The target is an SRPBCC family protein: MRKYIILAVMTLSCLTNSFAQSQQETLRLFLPSEYNWKLGSDQESGKNRMMELIPKNETLNNWSIIVTTVSMKGVKNMKLDPIMNAIFEKTKSRTPQSKLRIIERKDSGTNPWIIFKIEPGLNVKNPESQLYYIFQGNQNLYNNFVAVKKDMLGPLLVEKWTKAFKASKLVYK

The starting antibody Fv, numbered sequentially along each chain (H: heavy, L: light; target residues have no prefix): VH: QVQLVQSGAEVKKPGASVKVSCKAFGYTFFFSEIHWVRQAPGQGLEWVGWILYFYDIWRYAQKFQGRVTMTRDTSISTAYMELSRLRSDDTAVYYCARGERRGSRYFDSWGQGTMVTVSS VL: DIQMTQSPSSVSASVGDRVTIACQASQYIGNNLNWYQQRPGKAPQLLIYAGSKLHSGVPSRFSGSGSGTDFTLTINSLQPEDFATYYCQQYYSNPFTFGGGTKLEIK

A model of the two together, with the target as the first chain:
């Protein structure tokens, strides 16, 4: 009965090894479109990648608003507060009157995150205010922030960017 | 107030490697850009590369690609530059410097320099 | 790479003189230019950033001007302690290149 032998061979052929490509995680951000973003820099070294985005008509050396995204491959189970506190301590070393405020956080589940702002205070030359989104993915840690050359983030800006950051999605390729 | 202290002078033979350290005191390196700049005897300043300390992201000048490695150890506030396959024209003082990406863009602190001599 | 050309390579001047040092970038860098002073045997020290802004503690006799590609460091009323080598540096893009330096010798 050659029909059974042929079916067995075809079934065995379906057991051939296929090496699945490892799926690499990225965090897709959905940035407010009114700024007409362009890629200002894209730097990748080893396991880590940093991108900077600026308005189309601006430069990395003269911008009104900038988005920085950092992905750190393989970083898991990182406590987010020590990272936030280290960012704040660096800012205070240059701008001692800077203030930190947590806007929103999610500490539960597999993908915790924190959104916080740092504002420089009054009477600072070349002020810069920042809104951070630190997100723990399944494979990687993501540190994203938007910065403006002002002494504060307006409440509408904070609301808009908090919404935009929270709309980000993990993507696997 | 930031003090950057570098490792001591080194004498190496051609083909060897050297690893120079740069330790920060009085201020965390944590989110700093650490730049490496060299100066051959009687010559000008030459940028070698940089590392974003916490993020472990680096860029090297094309001249040094494949021979230089910049690393750090966050537990001891120290950055490193390693240069391999040394040649006599690598003889120089090697400086670390702390950079600022946003706001005012300049090197605001410099290490004292490390003399690396490459001779037969 | 952005090449930075300094001139002159050296200058001799007397105390009280006005000295001008030029720096030219091979492409547009806006105001992203720094000036450093290096005394013999010492690390460089910042004088001027963003083309024209004095770093804290730098005497007002130092000034910077220019934008785009052409920049100038000026020392008014030269003092004996100004004996040093001066470097411009662009901070516009990697690699962050330096000029060849200008050695200032006091007569």
């Amino acid at each position: 009965m050659r029909k059974y032998i042929i079916l067995a061979v075809m079934t065995l052929s379906c057991l051939t090894n296929s090496f699945a490509q490892s799926q690499q995680e990225t965090l897709r951000l959905f940035l407010p479109s009114e700024y007409n973003w362009k890629l200002g820099s894209d730097q990748e070294s080893g396991k880590n990648r940093m991108m900077e985005l600026i308005p189309k008509n601006e430069t990395l050396n003269n911008w009104s608003i900038i988005v920085t995204t950092v992905s750190m491959k393989g970083v898991k189970n990182m406590k987010l507060d020590p990272i936030m506190n280290a960012i704040f301590e660096k800012t205070k070393s240059r701008t001692p009157q800077s203030k930190l405020r947590i806007i929103e956080r999610k500490d539960s589940g597999t993908n915790p995150w924190i959104i916080f702002k740092i504002e420089p205070g009054l009477n600072v030359k070349n002020p810069e205010s920042q809104l951070y989104y630190i997100f723990q993915g399944n494979q990687n840690l993501y540190n994203n922030f938007v910065a403006v050359k002002k002494d504060m983030l307006g409440p509408l800006l904070v609301e808009k960017w908090t919404k935009a950051f929270k709309a980000s999605k993990l993507v696997y390729k | 107030q930031v003090q950057l202290v570098q490792s001591g002078a080194e004498v190496k033979k051609p083909g060897a490697s050297v690893k120079v350290s740069c330790k920060a005191f009085g201020y965390t390196f944590f989110f700093s850009e650490i730049h490496w700049v060299r100066q051959a005897p009687g010559q000008g300043l030459e940028w070698v590369g940089w590392i974003l300390y916490f993020y472990d992201i680096w860029r090297y000048a094309q001249k040094f690609q494949g021979r230089v490695t910049m690393t750090r150890d966050t537990s001891i506030s120290t950055a490193y530059m390693e240069l391999s396959r040394l040649r006599s024209d690598d003889t120089a003082v090697y400086y670390c410097a702390r950079g600022e990406r946003r706001g005012s863009r300049y090197f605001d602190s410099w290490g004292q320099g490390t003399m690396v001599t490459v001779s037969s | 790479d952005i090449q930075m050309t300094q001139s002159p390579s050296s200058v001799s001047a007397s105390v009280g003189d006005r000295v001008t040092i030029a720096c030219q970038a091979s492409q547009y860098i806006g105001n992203n230019l720094n000036w450093y002073q290096q005394r013999p045997g010492k690390a460089p020290q910042l004088l001027i950033y963003a083309g024209s802004k004095l770093h804290s503690g730098v005497p007002s006799r130092f000034s910077g001007s220019g934008s785009g590609t052409d920049f100038t460091l000026t020392i008014n009323s030269l003092q004996p302690e100004d004996f040093a080598t001066y470097y411009c540096q662009q901070y516009y893009s990697n690699p962050f290149t330096f000029g060849g330096g200008t050695k200032l010798e006091i007569k």

All structures and binding outcomes described here are computed predictions rather than measurements.

## Mutant 1

Variant H:W58→S/H:E100→Q has far lower predicted affinity than the starting design, which remains the baseline. H:W58 lies against S45 and forms a backbone hydrogen bond with it, while H:E100 makes a salt bridge with R94. The mutant cannot be placed reliably on the target. The lost ring, the lost charge or both may be responsible.

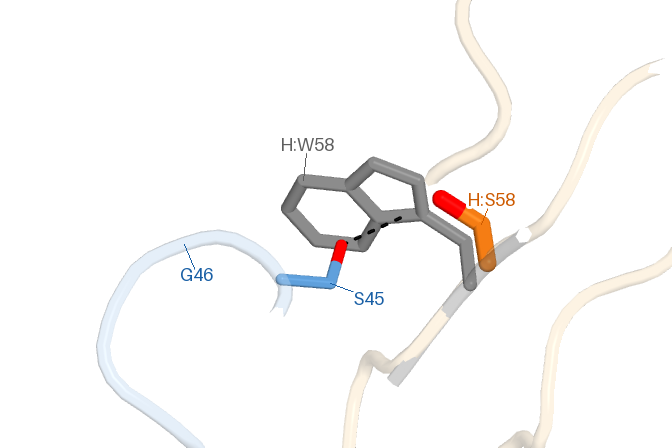
H:W58→S beside S45 and G46, with the old side chain gray, the new one orange and target residues blue. Throughout, dashed lines are the polar contacts of just the one model drawn; a bond that most other predictions lack is treated as absent in the text.

## Mutant 2

If H:F30→L/H:Y55→W is introduced, the predicted result is a large improvement in binding, and the mutant becomes the baseline. The pose shifts, and H:L30 in CDR-H1 meets I87 and K90, whereas phenylalanine meets A86. In CDR-H2, H:W55 loses tyrosine's hydrogen bond to N143 but still touches V70, M72 and N143, and adds I87 and F145. The larger ring plausibly fills this mostly nonpolar patch better, although this comparison cannot separate the two mutations.

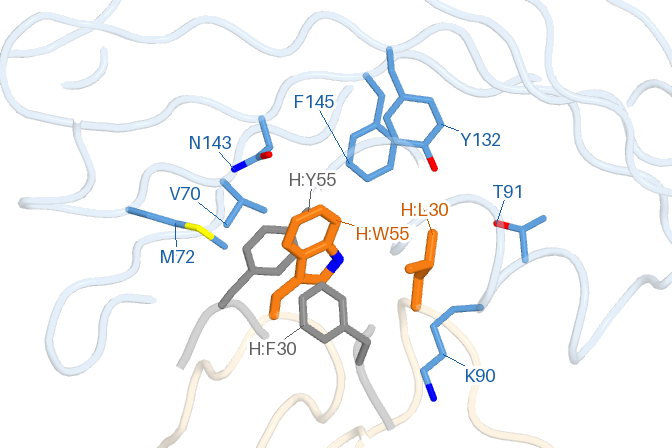
H:F30→L/H:Y55→W with V70, M72, K90, N143 and F145.

## Mutant 3

The binder with H:W55→Y is expected to bind far less avidly than the baseline. Tyrosine keeps V70 and the backbone hydrogen bond to N48, but loses M72, I87, N143 and F145. This reversion isolates the tryptophan and suggests that its broad indole surface matters.

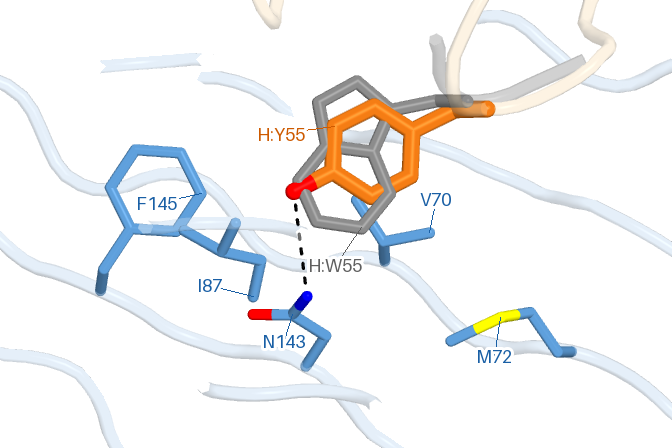
H:W55→Y among V70, M72, I87, N143 and F145.

## Mutant 4

Variant H:F54→H/H:G103→S has lower computed affinity than the baseline. H:F54 covers the helical residues A86, I87 and K90, whereas the smaller, more polar histidine reaches only K90. H:G103 grazes N61, and serine finds no lasting partner. Reduced nonpolar contact is a likely cause, though the serine may contribute.

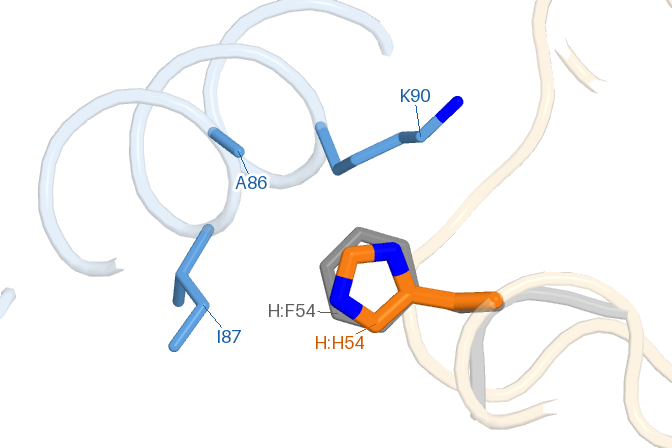
H:F54→H beside A86, I87 and K90.

## Mutant 5

If H:S104→H is introduced, modelled binding improves, and the mutation is carried forward. Neither side chain at this CDR-H3 position touches the target consistently. Elsewhere, H:F29 gains contact with T91 and H:D56 loses its backbone hydrogen bond to N48. These changes do not clearly explain the gain.

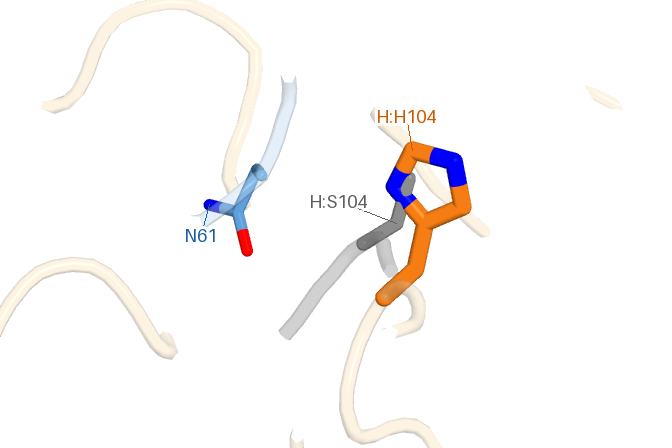
H:S104→H with N61.

## Mutant 6

The binder with H:G99→A is predicted to bind about as avidly as the baseline, which keeps its glycine. Neither residue engages the target steadily. The added methyl group seems tolerated, and a new contact between H:R102 and W63 brings no evident benefit.

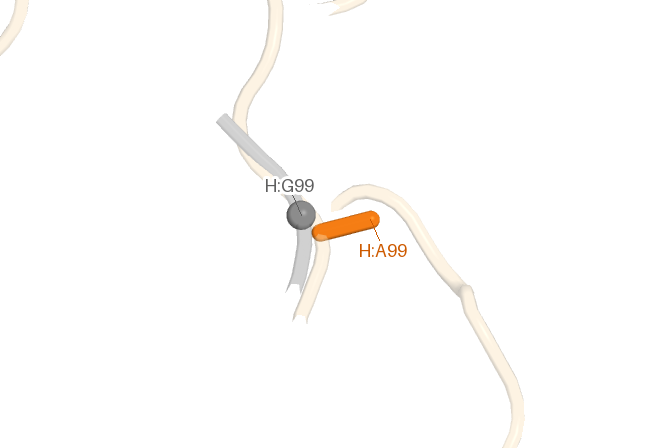
H:G99→A, with no target residue near enough to draw.

## Mutant 7

Variant H:D56→I/H:E100→M falls far below the baseline in predicted affinity, and its pose is uncertain. H:D56 only brushes S45 and N48, while H:E100 pairs with R94 through a charge that methionine lacks. As in mutant 1, losing that salt bridge is a plausible cause, but a second mutation again clouds the attribution.

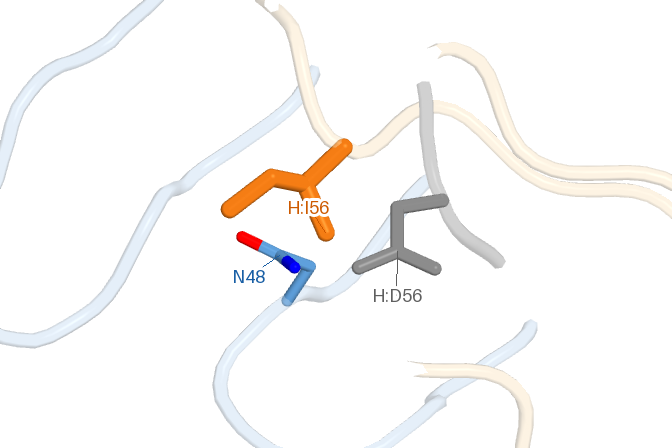
H:D56→I beside N48.

## Mutant 8

If H:L30→F is introduced, the prediction is a large impairment of binding. Phenylalanine keeps K90 but trades I87 for A86, and the pose shifts. H:T28 loses its hydrogen bond to K90, and H:F29 leaves T91 and R94. Leucine appears to seat CDR-H1 against the helix better than the bulkier ring does. Reverting either mutation of mutant 2 is therefore costly.

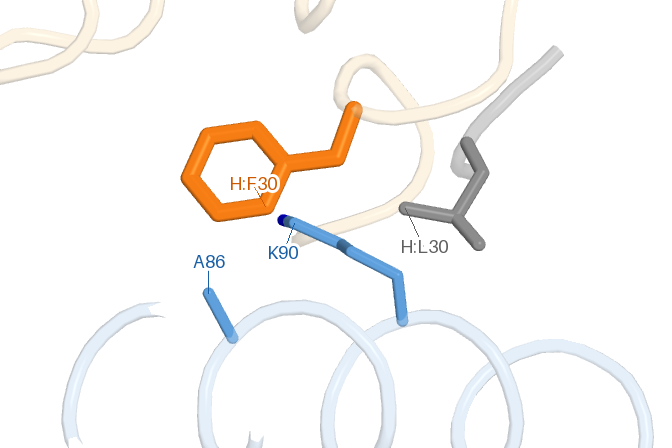
H:L30→F beside A86 and K90, with the old binder laid onto the new pose.

## Mutant 9

The binder with H:Y27→E/H:L30→R/H:L52→Y/H:R101→S is expected to bind far less avidly than the baseline. H:E27 loses tyrosine's contacts with S93 and R94, and H:R30 exchanges I87 and K90 for a salt bridge with E89. H:Y52 keeps M50 and adds K90. H:S101 merely skims R94, giving up arginine's salt bridge with E52, hydrogen bond to S41 and contact with M50. The pose shifts, and the losses apparently outweigh the gains, with no single mutation identifiable as the cause.

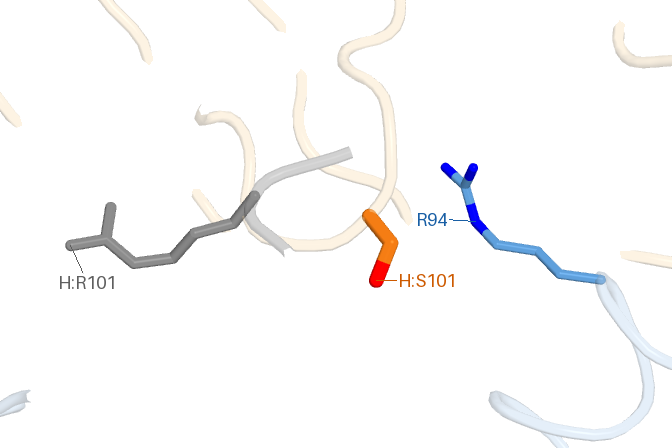
H:R101→S near R94, with the old binder superposed on the new pose.

## Mutant 10

Variant H:W50→N/H:L52→V has lower modelled affinity than the baseline. H:W50 and H:L52 rest on the strand residues Q43 and M50, respectively, which their shorter replacements scarcely reach. Q43 also switches its hydrogen bond from H:R59 to H:R101. Side-chain reach seems to matter at one or both positions.

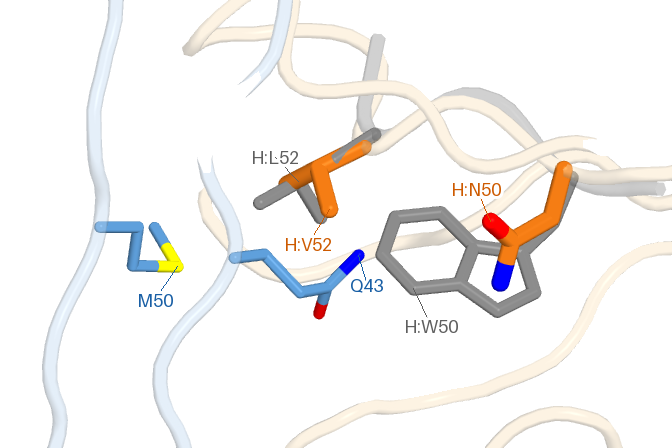
H:W50→N/H:L52→V with Q43 and M50.

## Mutant 11

If H:D56→R/H:I57→Q is introduced, predicted binding is greatly impaired, and no dependable pose emerges. H:I57 nestles against Q43, N48 and M50, while H:D56 makes only glancing contact. Polar glutamine may suit the isoleucine's niche poorly, but the neighbouring charge reversal could also be harmful.

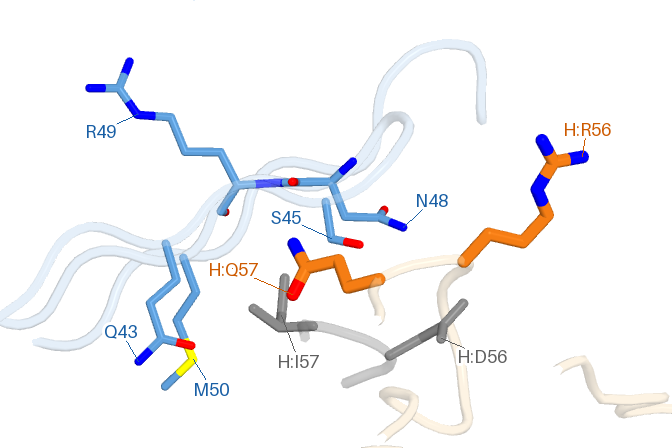
H:D56→R/H:I57→Q with Q43, S45, N48, R49 and M50.

## Mutant 12

The binder with H:F29→S/H:F31→L/H:S32→D/H:Y53→E is predicted to bind more avidly than the baseline, and replaces it. Two positions without steady contacts acquire salt bridges, H:D32 with R94 and H:E53 with K90. Meanwhile, H:S29 keeps R94 but loses T91, and H:L31 gives up T68 and F145 for a faint touch on M50. Matching the helix's positive charges plausibly outweighs the lost aromatic packing, even though H:R98 now sits near the like-charged R94. The individual contributions remain unresolved.

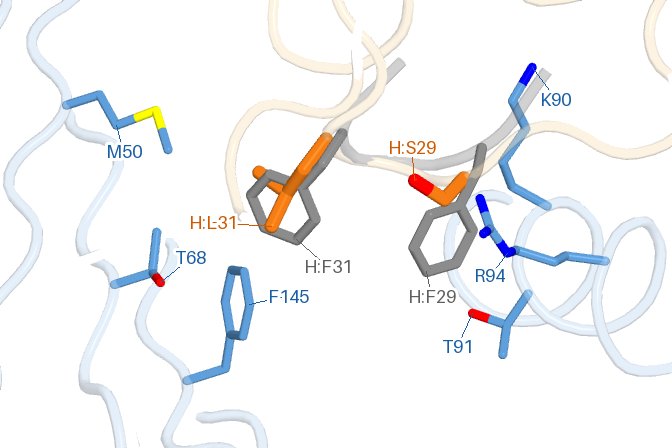
H:F29→S/H:F31→L with M50, T68, K90, T91, R94 and F145.

## Mutant 13

Variant H:E53→P/H:R101→H has lower predicted affinity than the baseline. Proline removes the salt bridge with K90. Histidine offers E52 a hydrogen bond in place of arginine's salt bridge and no longer reaches S41. Either lost charge pair could account for the decline, as could proline's constraint on the backbone.

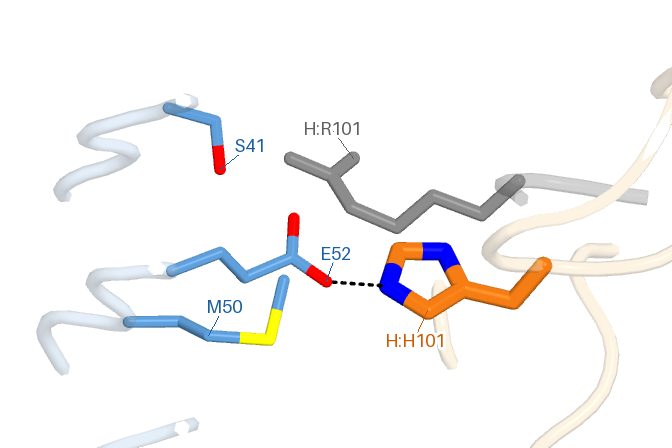
H:R101→H beside S41, M50 and E52.

## Mutant 14

If H:S29→H/H:W58→Q is introduced, the computed verdict is weaker binding. H:H29 touches R94, as serine does. H:Q58 hydrogen-bonds to S45 but lacks tryptophan's packing there and its backbone hydrogen bond to Q43. Nearby, H:W55 loses F145 and H:I57 loses R49. The ring may help position CDR-H2, though an effect of the histidine cannot be excluded.

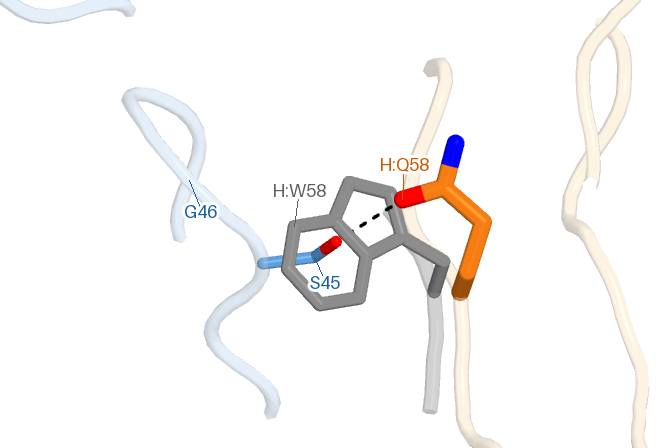
H:W58→Q beside S45 and G46.

## Mutant 15

The binder with H:I57→A is expected to bind far less avidly than the baseline. Isoleucine contacts Q43, N48, R49 and M50, and with alanine no reliable pose is found. This single mutation suggests that the branched nonpolar side chain anchors CDR-H2 on the target's strands.

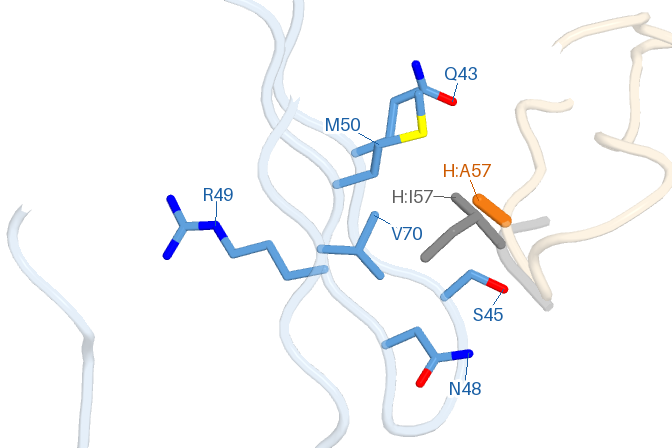
H:I57→A among Q43, N48, R49, M50 and V70.

## The preferred design

Mutant 12 is the best overall, with a confidently modelled interface and far stronger predicted binding than the start. It carries H:F29→S/H:F30→L/H:F31→L/H:S32→D/H:Y53→E/H:Y55→W/H:S104→H.

Its sequence: VH: QVQLVQSGAEVKKPGASVKVSCKAFGYTSLLDEIHWVRQAPGQGLEWVGWILEFWDIWRYAQKFQGRVTMTRDTSISTAYMELSRLRSDDTAVYYCARGERRGHRYFDSWGQGTMVTVSS VL: DIQMTQSPSSVSASVGDRVTIACQASQYIGNNLNWYQQRPGKAPQLLIYAGSKLHSGVPSRFSGSGSGTDFTLTINSLQPEDFATYYCQQYYSNPFTFGGGTKLEIK

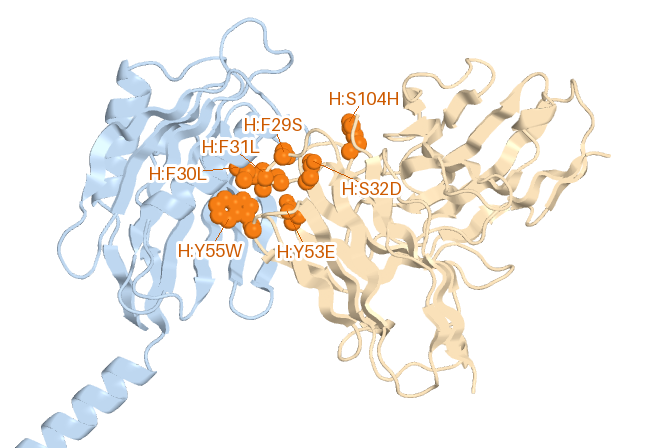
The final complex, with the target pale blue, the binder pale orange and side chains that differ from the start as orange spheres.

## What the target favors

The predictions favor a heavy-chain interface built on well-fitted nonpolar side chains. Single mutations support tryptophan at H:55 against V70, M72, I87 and F145, isoleucine at H:57 against Q43 and N48 to M50, and leucine at H:30 against I87 and K90. Histidine at H:104 is also favored, for unclear reasons.

Combined mutations point less certainly to complementary charges: H:D32 and H:E100 for R94, H:E53 for K90, and H:R101 for E52. They also support keeping the packing of H:W50, H:L52, H:F54 and H:W58.

The changes to avoid are shrinking H:W55 or H:I57, placing phenylalanine at H:30 and, probably, removing the paired charges or trading the CDR-H2 packing residues for smaller or more polar ones.